Lecture Notes: Designing a Minibinder against a DUF4258 Domain-Containing Protein

The surface covered here is built around one strand of the target whose backbone is open to pairing. Helix residues and loops flank it, adding greasy patches, positive arginines and negative aspartates. The target is a DUF4258 domain-containing protein from Ectothiorhodospiraceae, and the sequence shown may be a single domain of it. The binder is an 88-residue minibinder. Structures and outcomes alike were computed from models of the interface; nothing here was measured in the laboratory.

Target sequence: MTKDGIGHPLGRGDATRLIHELARNADVTRIFSGHARQRMVERQVHADWVDQVLREGHVDQVRQENGSWRYRVVHVDPWGRTAVVTAIPDPLHLVIVTVTRSE

Starting binder sequence: QEYWIEIYPPPKNGKKPNYFTIPADEKELDFTPEGLKKLRKAASEMREVLLKMENYSEEELEKAEEEMAKILKKYGYSSEGLEIYPRR

Predicted structure:
């Protein structure tokens, strides 16, 4: 039995571990939706901050939207809470669907 | 829908290499297995360009931008909007 994809949905723990691995793997390509980039500009969230969320945060929500599974990663720092919604179409691509930040 | 592709080369010898972004639209960025395979190959080639840079001098950056533009054209992506950022 040969599998080239990911068995979605992943549980929150498994998704957290995978996303940490993907964030640290230089062969992984990150793809930001225009929506996510717009939100990052509006909320002054830099790509390095998104990188920190992906490396150190945890998945707190798993939902299916528009035919794909989405994993919301959350990280808290002294200035607030940042959430990054991701999709993982395969083990070498990480899609940033949207970014939110609250204080 | 527009997308931005970010490439993050691994750090080497205590220095973090620069990363870069390029914009792509839905027609250029294809999420089928074949489209993602093409993107992975392009990203790998561009990542190697960044890994060759030692000091990130202006001369090195200009040459890297030229090489990346050729790679992007080879794979059918636009090089307009290519940005290289310092890694922190």
């Amino acid at each position: 039995m040969t599998k080239d994809g990911i068995g979605h949905p992943l549980g929150r723990g498994d998704a957290t571990r995978l996303i940490h691995e993907l964030a640290r793997n230089a062969d992984v390509t990150r793809i930001f939706s225009g929506h996510a980039r717009q939100r990052m500009v509006e909320r002054q969230v830099h790509a390095d901050w998104v990188d920190q969320v992906l490396r150190e945060g945890h998945v707190d929500q798993v939902r299916q939207e528009n035919g794909s599974w989405r994993y919301r990663v959350v990280h808290v720092d002294p200035w607030g809470r940042t959430a990054v919604v991701t999709a993982i179409p395969d083990p070498l691509h990480l899609v940033i669907v949207t970014v939110t930040r609250s204080e | 829908q527009e997308y931005w592709i970010e490439i993050y080369p691994p750090p080497k010898n205590g220095k973090k290499p620069n990363y870069f972004t390029i914009p792509a639209d839905e027609k250029e960025l294809d999420f089928t297995p074949e489209g993602l395979k093409k993107l992975r190959k392009a990203a790998s080639e561009m990542r190697e360009v960044l890994l060759k840079m030692e000091n990130y001098s202006e001369e090195e950056l200009e040459k890297a931008e030229e090489e990346m533009a050729k790679i992007l054209k080879k794979y059918g992506y636009s090089s307009e909007g290519l940005e290289i950022y310092p890694r922190r």

The target strand runs through T29, R30, I31, F32 and S33, with G34 and R37 just beyond. In the starting model, the binder's first strand lies alongside it: E2, W4 and E6 form backbone-to-backbone hydrogen bonds with G34, F32 and R30. The binder's Y3 rests against I31 and S33, while its first helix brings L36, L39, R40 and R47 to H93, I31, L92 and D27. This design is the first baseline. Each variant below is compared with the baseline of its moment, and only a variant predicted to be better replaces it.

1. The first variant is Y8F, in the loop after the binder's first strand. Y8 lies against the target's R30. I'd call Y8F neutral for binding the target, as far as the model can tell, and the baseline stays. F8 comes only marginally near A26 and D51 of the target. The substitution removes just a hydroxyl, so a likely reading is that this hydroxyl contributes little here.

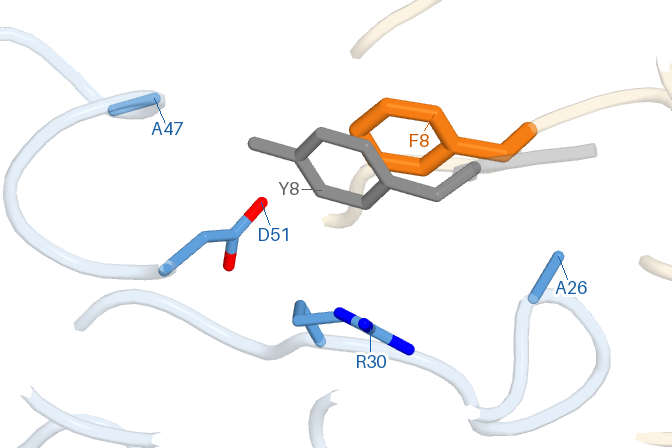
Close-up of Y8F, with the old side chain in gray, the new one in orange and target residues A26, R30, A47 and D51 in blue. These views use one predicted model apiece and draw its polar contacts as dashes; the discussion ignores those that don't recur across predictions.

2. The next variant is T21V/L39F/R87Y/R88A. In the baseline, T21 on strand 2 grazes R37, and L39 on helix 1 sits against T29, I31 and H93. Near the chain's end, R87 brushes D48 and D51, and R88 brushes D48. Annotation for T21V/L39F/R87Y/R88A: probably a worse binder, by prediction. The baseline stays. The model does not settle on a trustworthy docked arrangement, so no new contacts can be read. Losing two positive charges near D48 may hurt, but four substitutions came together and none can be singled out.

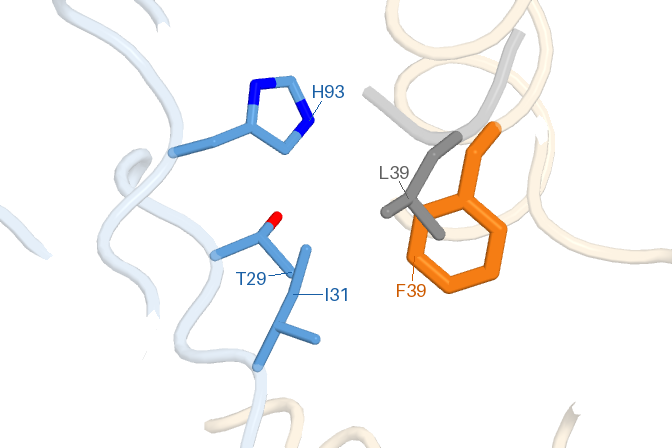
Close-up of L39F, with target residues T29, I31 and H93.

3. The variant E2Y/R47Q changes both ends of the interface. E2, on strand 1, bonds backbone to backbone with G34. R47, on helix 1, uses its side chain to hydrogen-bond the backbone of A26, leans on A26 and forms a salt bridge with D27. Relative to the baseline, E2Y/R47Q did not alter the predicted association with the target, so the baseline stays. Y2 keeps the backbone bond to G34, which presumably depends little on the side chain. Q47 keeps the hydrogen bond to A26 but gives up the salt bridge, with no net penalty visible in the pair.

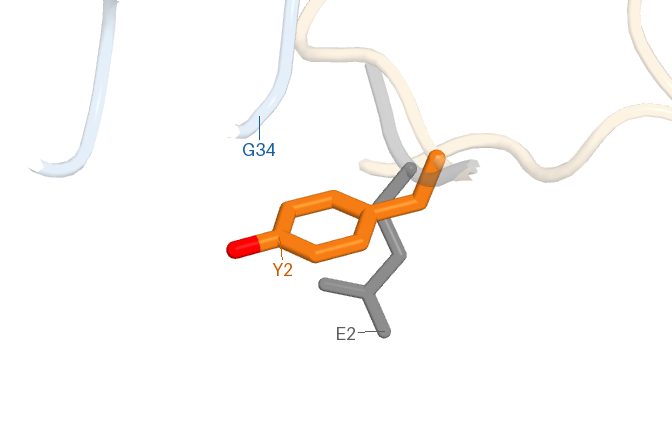
Close-up of E2Y, with target residue G34.

4. In I7K/A43R, I7 on strand 1 has no lasting contact with the target, and A43 on helix 1 only skims T29. In the I7K/A43R variant, predicted recognition of the target is equal to that of the baseline, which is kept. K7 still makes no lasting contact. R43 gains hydrogen bonds to T29 and to the backbone of D27, and lies against T29 and H93. The binder also docks differently, so these gains may be offset by losses elsewhere.

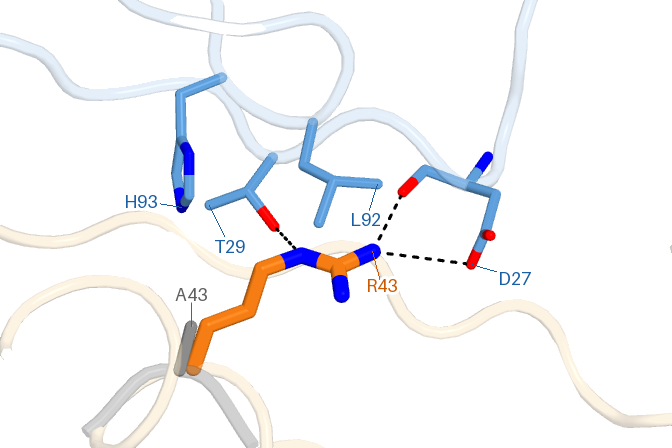
Close-up of A43R, the old binder laid onto the new pose, with target residues D27, T29, L92 and H93.

5. The variant Y19Q/L36T touches strand 2 and helix 1. Y19 lightly meets A47 and D48. L36 nestles against H93, and its backbone hydrogen-bonds to that same residue. Relative to the baseline, Y19Q/L36T probably binds worse, according to the model, and the baseline stays. No reliable docked arrangement emerges, so the new contacts are unknown. Threonine is smaller and more polar than leucine and would be expected to fill a greasy contact less well, though Y19Q may share the blame.

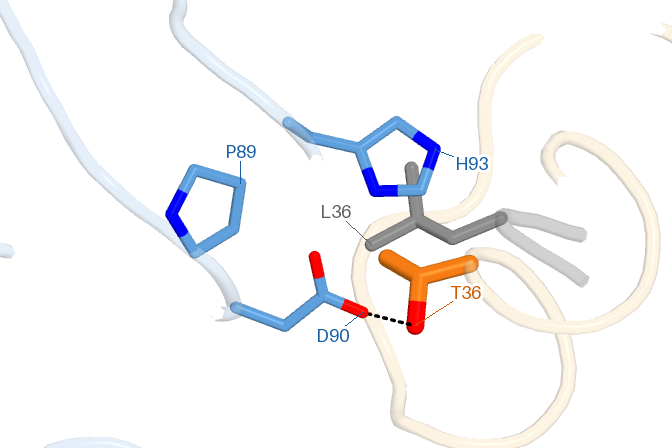
Close-up of L36T, with target residues P89, D90 and H93.

6. The variant E2R/E6Q/K37E/E54K rearranges charge. E2 holds its backbone bond to G34. E6, also on strand 1, bonds backbone to backbone with R30, covers F32 and forms a salt bridge with R37. K37 on helix 1 and E54 in a loop make no lasting contact with the target. I'd call E2R/E6Q/K37E/E54K a winner for binding the target, as a prediction, and all four substitutions carry forward into the new baseline. R2 now lies only loosely near G34. Q6 keeps the backbone bond and contacts both R30 and F32, without the salt bridge; E37 and K54 remain without lasting contacts. The contacts do not explain the gain, nor show which substitution matters.

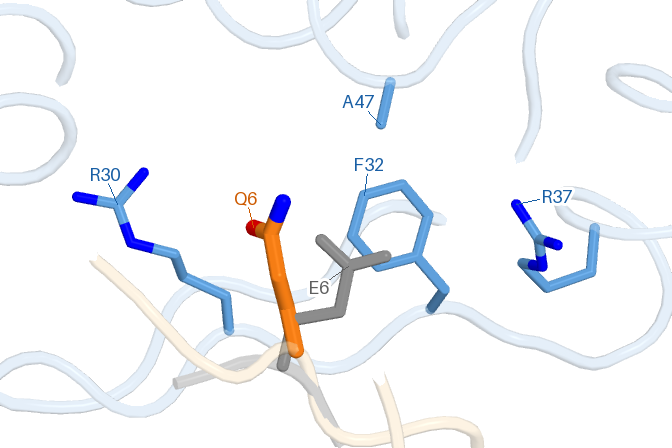
Close-up of E6Q, with target residues R30, F32, R37 and A47.

7. Next comes W4Y/Q6Y/Y8P/E80A. W4 bonds backbone to backbone with F32 and covers R37; Q6 does the same with R30 and lies over R30 and F32. In this baseline Y8 hydrogen-bonds to R55 and to the backbone of A23, and rests on A26 and R30. E80, in a loop, has no lasting contact. Annotation for W4Y/Q6Y/Y8P/E80A: probably a worse binder, in the model's estimate. The baseline stays. The binder shifts on the target. Y4 and Y6 keep their backbone bonds, with Y4 also reaching G34, while P8 merely grazes A26 and A80 touches nothing lasting. The contacts do not reveal which substitution is responsible.

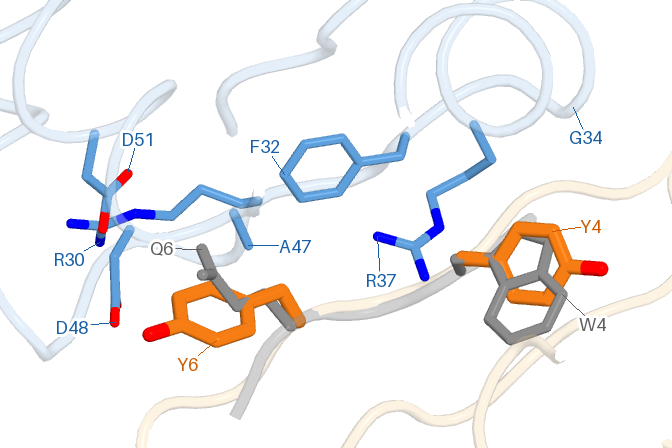
Close-up of Q6Y and W4Y, with target residues R30, F32, G34, R37, A47, D48 and D51.

8. The variant E65M/I84E changes helix 2 and strand 3 of the binder, at two positions without lasting target contacts. Relative to the baseline, E65M/I84E greatly strengthened the predicted association with the target, and both substitutions carry forward. M65 and E84 still do not touch the target. Elsewhere, Y19 now leans on D48, R47 on D27 and Y85 on H46, while Q6 no longer lies against R30. The effect must therefore be indirect, perhaps through the binder's own fold, but the contacts cannot establish that.

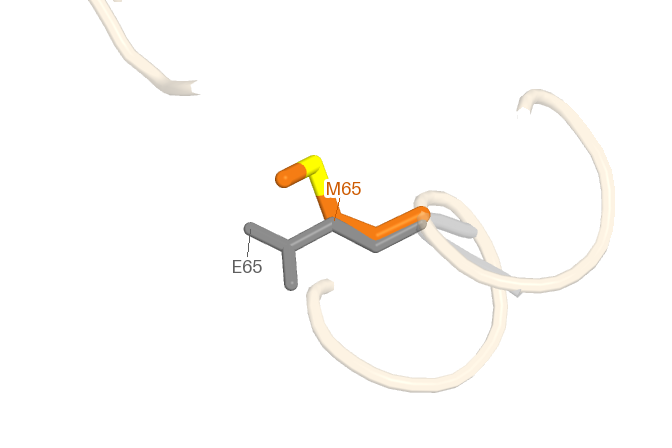
Close-up of E65M, the old binder laid onto the new pose, with no target residue close enough to be drawn.

9. In Y3V/Y85Q, Y3 on strand 1 rests against I31 and S33, while Y85 on strand 3 covers H46 and A47 and hydrogen-bonds to the backbone of A47. In the Y3V/Y85Q variant, predicted recognition of the target is far poorer than in the baseline, which stays. V3 still meets I31 and S33, but Q85 has no lasting contact. Y19 loses its contacts with D48, and P86 loses its backbone bond to H46. The loss of the aromatic ring at 85 is a plausible cause, though the smaller side chain at 3 may contribute.

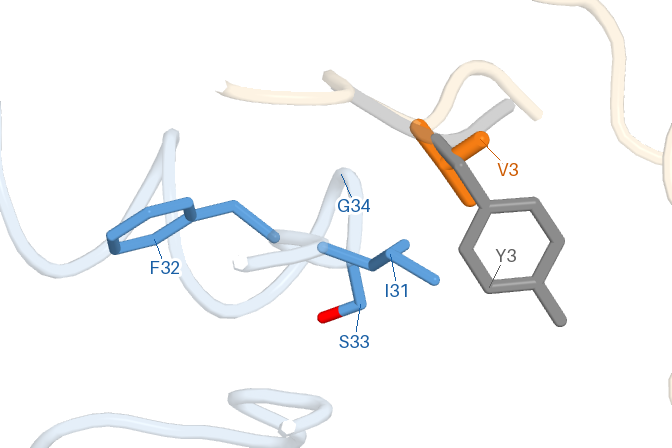
Close-up of Y3V, with target residues I31, F32, S33 and G34.

10. The variant F31D/L36E/R40P/R47Y alters a loop residue and three positions on helix 1. F31 sits on I31 of the target; L36 covers P89 and H93 and bonds to H93 through its backbone; R40 lies on L92. R47 hydrogen-bonds to the backbones of A26 and D27, and pairs in charge with D27. Relative to the baseline, F31D/L36E/R40P/R47Y probably binds much worse, by prediction, and the baseline stays. No dependable docked arrangement results. Negative charges at two greasy contacts and a proline within a helix are all likely to be disruptive, but their shares cannot be separated.

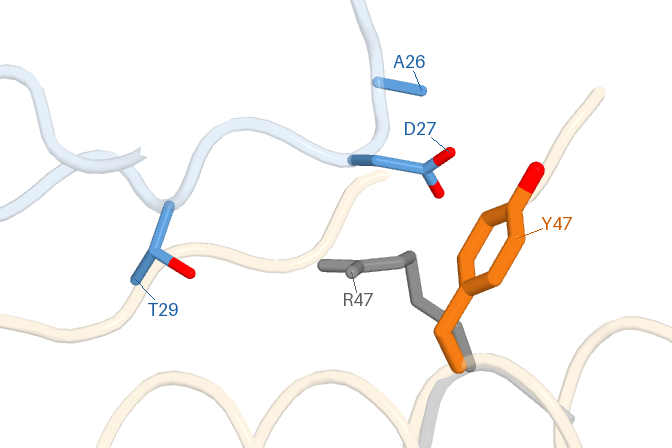
Close-up of R47Y, the variant laid onto the earlier design's pose, with target residues A26, D27 and T29.

11. T21I is a single substitution on strand 2, where T21 grazes the target's R37. I'd call T21I a clear loser for binding the target, in the model's view, and the baseline stays. I21 actually gains contact, lying against F32 and R37, yet the binder docks in a different position. A greasier side chain in place of a polar one may favor this other arrangement at the expense of the original interface.

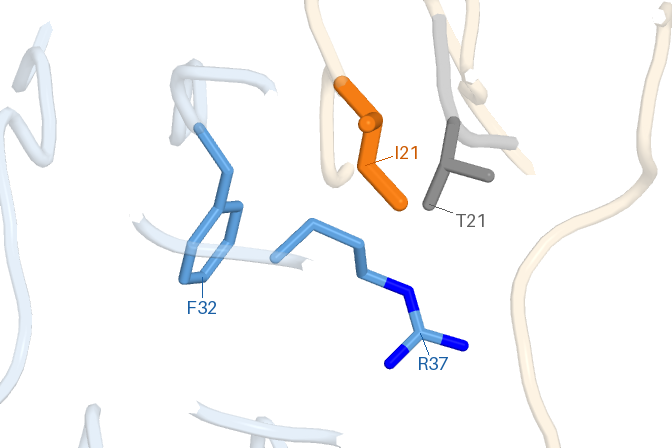
Close-up of T21I, the old binder laid onto the new pose, with target residues F32 and R37.

12. Q6E restores the starting residue on strand 1, in the current background. Q6 bonds backbone to backbone with R30 and covers F32. Annotation for Q6E: probably a much worse binder, again by prediction. The baseline stays. E6 keeps both contacts and adds a salt bridge with R37, but Y8 leaves R30 and Y19 loses its hold on D48. One possible reason is that a charged carboxylate costs more to strip of water than a neutral amide. The lesson is that an added salt bridge does not guarantee a better prediction.

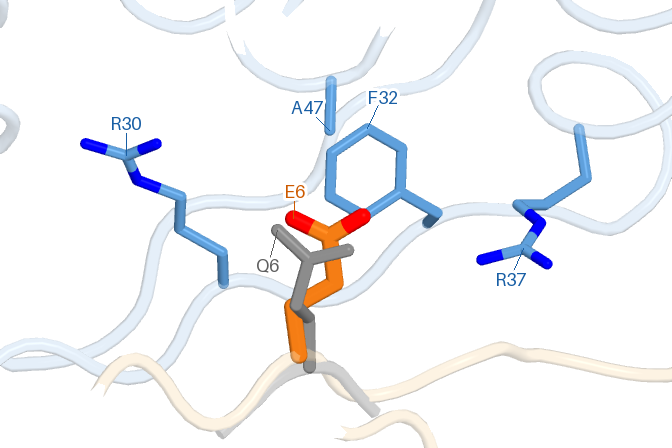
Close-up of Q6E, with target residues R30, F32, R37 and A47.

13. W4Q tests the central residue of strand 1 alone. W4 bonds backbone to backbone with F32 and spreads over R37. Relative to the baseline, W4Q greatly weakened the predicted association with the target, and the baseline stays. Q4 keeps the backbone bond, still lies on R37 and even hydrogen-bonds to it. Further away, Y19 loses its contacts with D48 and R47 its salt bridge with D27. Glutamine lacks tryptophan's broad aromatic surface, which probably outweighs the added hydrogen bond.

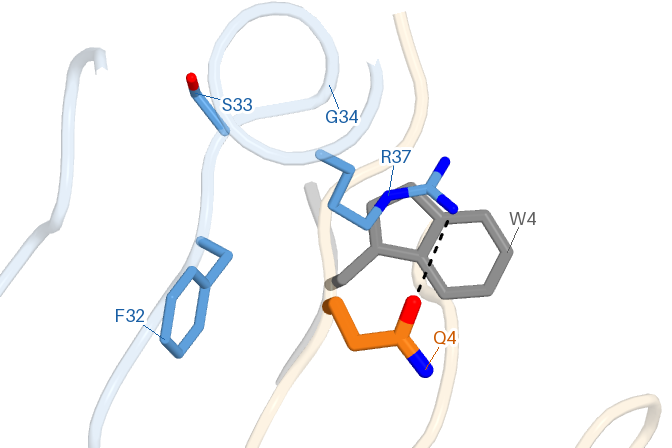
Close-up of W4Q, with target residues F32, S33, G34 and R37.

14. The variant Y19L/Y85E/R87Q/R88F replaces much of the cluster facing H46, A47 and D48. Y19 covers A47 and D48 and hydrogen-bonds to D48; Y85 covers H46 and A47 and hydrogen-bonds to the backbone of A47. R87 lies on D48 and pairs with its charge, and R88 rests on H46. In the Y19L/Y85E/R87Q/R88F variant, predicted recognition of the target is far poorer than in the baseline, which stays. The binder shifts: L19 moves to F32, E85 forms a salt bridge with R37, Q87 just reaches H46 and F88 stays on H46. Giving up the polar and charged partners of D48 is a likely part of the cost.

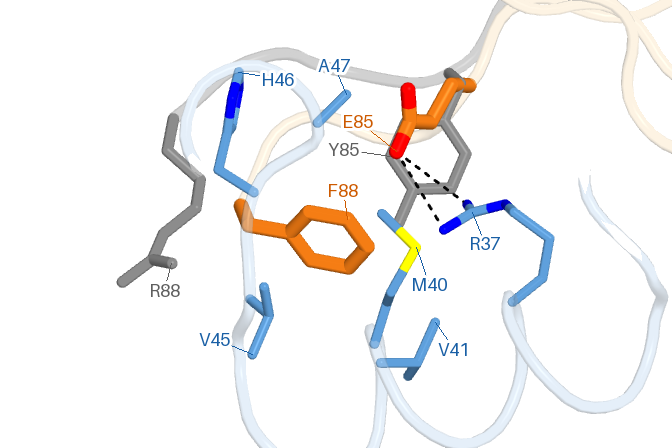
Close-up of R88F and Y85E, the old binder laid onto the new pose, with target residues R37, M40, V41, V45, H46 and A47.

15. Y8E returns to the loop position of the first variant, where Y8 again lies against R30. Relative to the baseline, Y8E probably binds better, on the model's evidence, and it carries forward. E8 makes no lasting contact with the target. R87 gains backbone-to-backbone hydrogen bonds with A47 and D48, while R47 loses its contacts with D27 and Y85 leaves H46. The tyrosine's contact thus appears dispensable, but E8 itself offers no direct explanation for the gain.

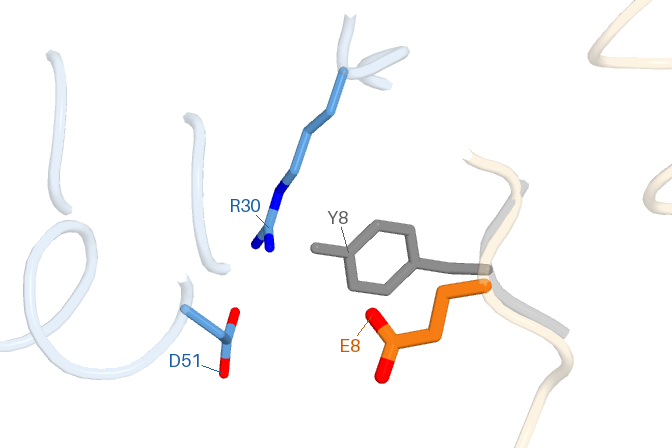
Close-up of Y8E, with target residues R30 and D51.

16. L39R places a charge on helix 1, where L39 sits against T29, I31 and H93. I'd call L39R a loser for binding the target, as a prediction, and the baseline stays. R39 only skims T29 and H93 and no longer meets I31. L36 loses its backbone bond to H93 and moves from P89 to D90, while W4 reaches G34 and F31 reaches P89. A charged side chain is probably a poor replacement for a greasy one beside I31.

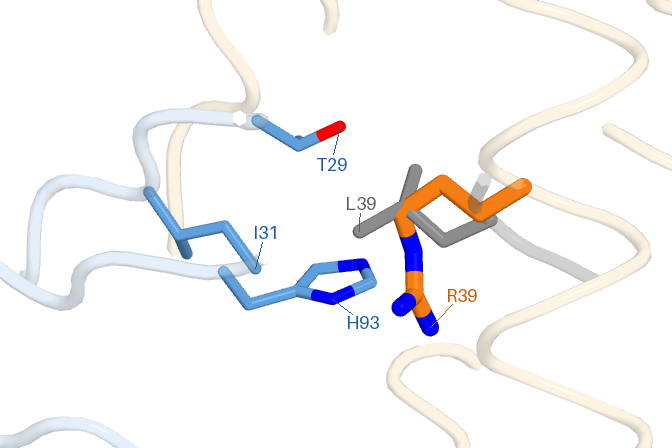
Close-up of L39R, with target residues T29, I31 and H93.

17. The variant Y3N/W4V/P86L/R88N changes strand 1 and the loop near the chain's end. Y3 rests on I31 and S33; W4 pairs with the backbone of F32 and covers R37; P86 lightly meets A47; R88 lies on H46. Annotation for Y3N/W4V/P86L/R88N: probably a much worse binder, by the same computed standard. The baseline stays. The binder docks elsewhere, and none of the four new residues keeps a lasting contact. Losing two large aromatic side chains from strand 1 is a reasonable suspect, though the group does not isolate it.

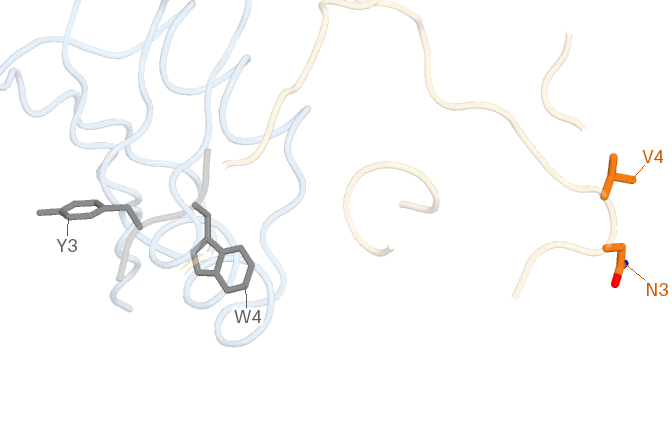
Close-up of Y3N and W4V, the old binder laid onto the new pose, with no target residue close enough to be drawn.

The overall best design is therefore the Y8E variant, which also carries E2R, E6Q, K37E, E54K, E65M and I84E. It is predicted to be far better than the starting design, and its modelled interface is confident.

Final binder sequence: QRYWIQIEPPPKNGKKPNYFTIPADEKELDFTPEGLEKLRKAASEMREVLLKMKNYSEEELEKAMEEMAKILKKYGYSSEGLEEYPRR

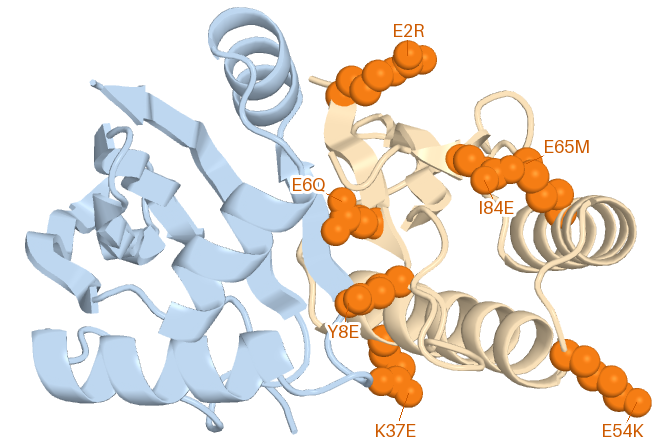
The whole final complex, with the target in pale blue, the binder in pale orange and the side chains that differ from the start as orange spheres.

What does this target want from a binder? The predictions favor a first strand that pairs with the target's backbone at R30, F32 and G34, but pairing alone is not enough. Position 4 calls for tryptophan over R37: glutamine alone is predicted to be far worse, even with its backbone bond intact. Position 6 favors neutral glutamine over glutamate in the improved background. Position 3 probably wants its tyrosine against I31 and S33, though it was changed only alongside other residues.

On helix 1, position 39 favors a greasy leucine beside T29, I31 and H93, and an arginine there is best avoided. Leucine at 36 probably serves P89 and H93 in the same way, but the evidence comes from grouped substitutions. At 47, a side chain that can hydrogen-bond near A26 seems useful; the salt bridge with D27 appears optional, since the best design lacks it.

Around H46, A47 and D48, the final model uses Y19, Y85, R87 and R88, joining aromatic surface with positive charge. Replacing them in groups coincided with worse predictions, so keeping them is prudent, though no single residue is proven essential. Position 21 favors threonine over isoleucine, while position 8 needs no aromatic residue and does best with glutamate.

Finally, counting contacts is an unreliable guide. E65M/I84E is predicted to help greatly without touching the target, whereas Q6E and T21I gain contacts and are predicted to lose. The predictions favor preserving the whole docked arrangement over adding one more local bond.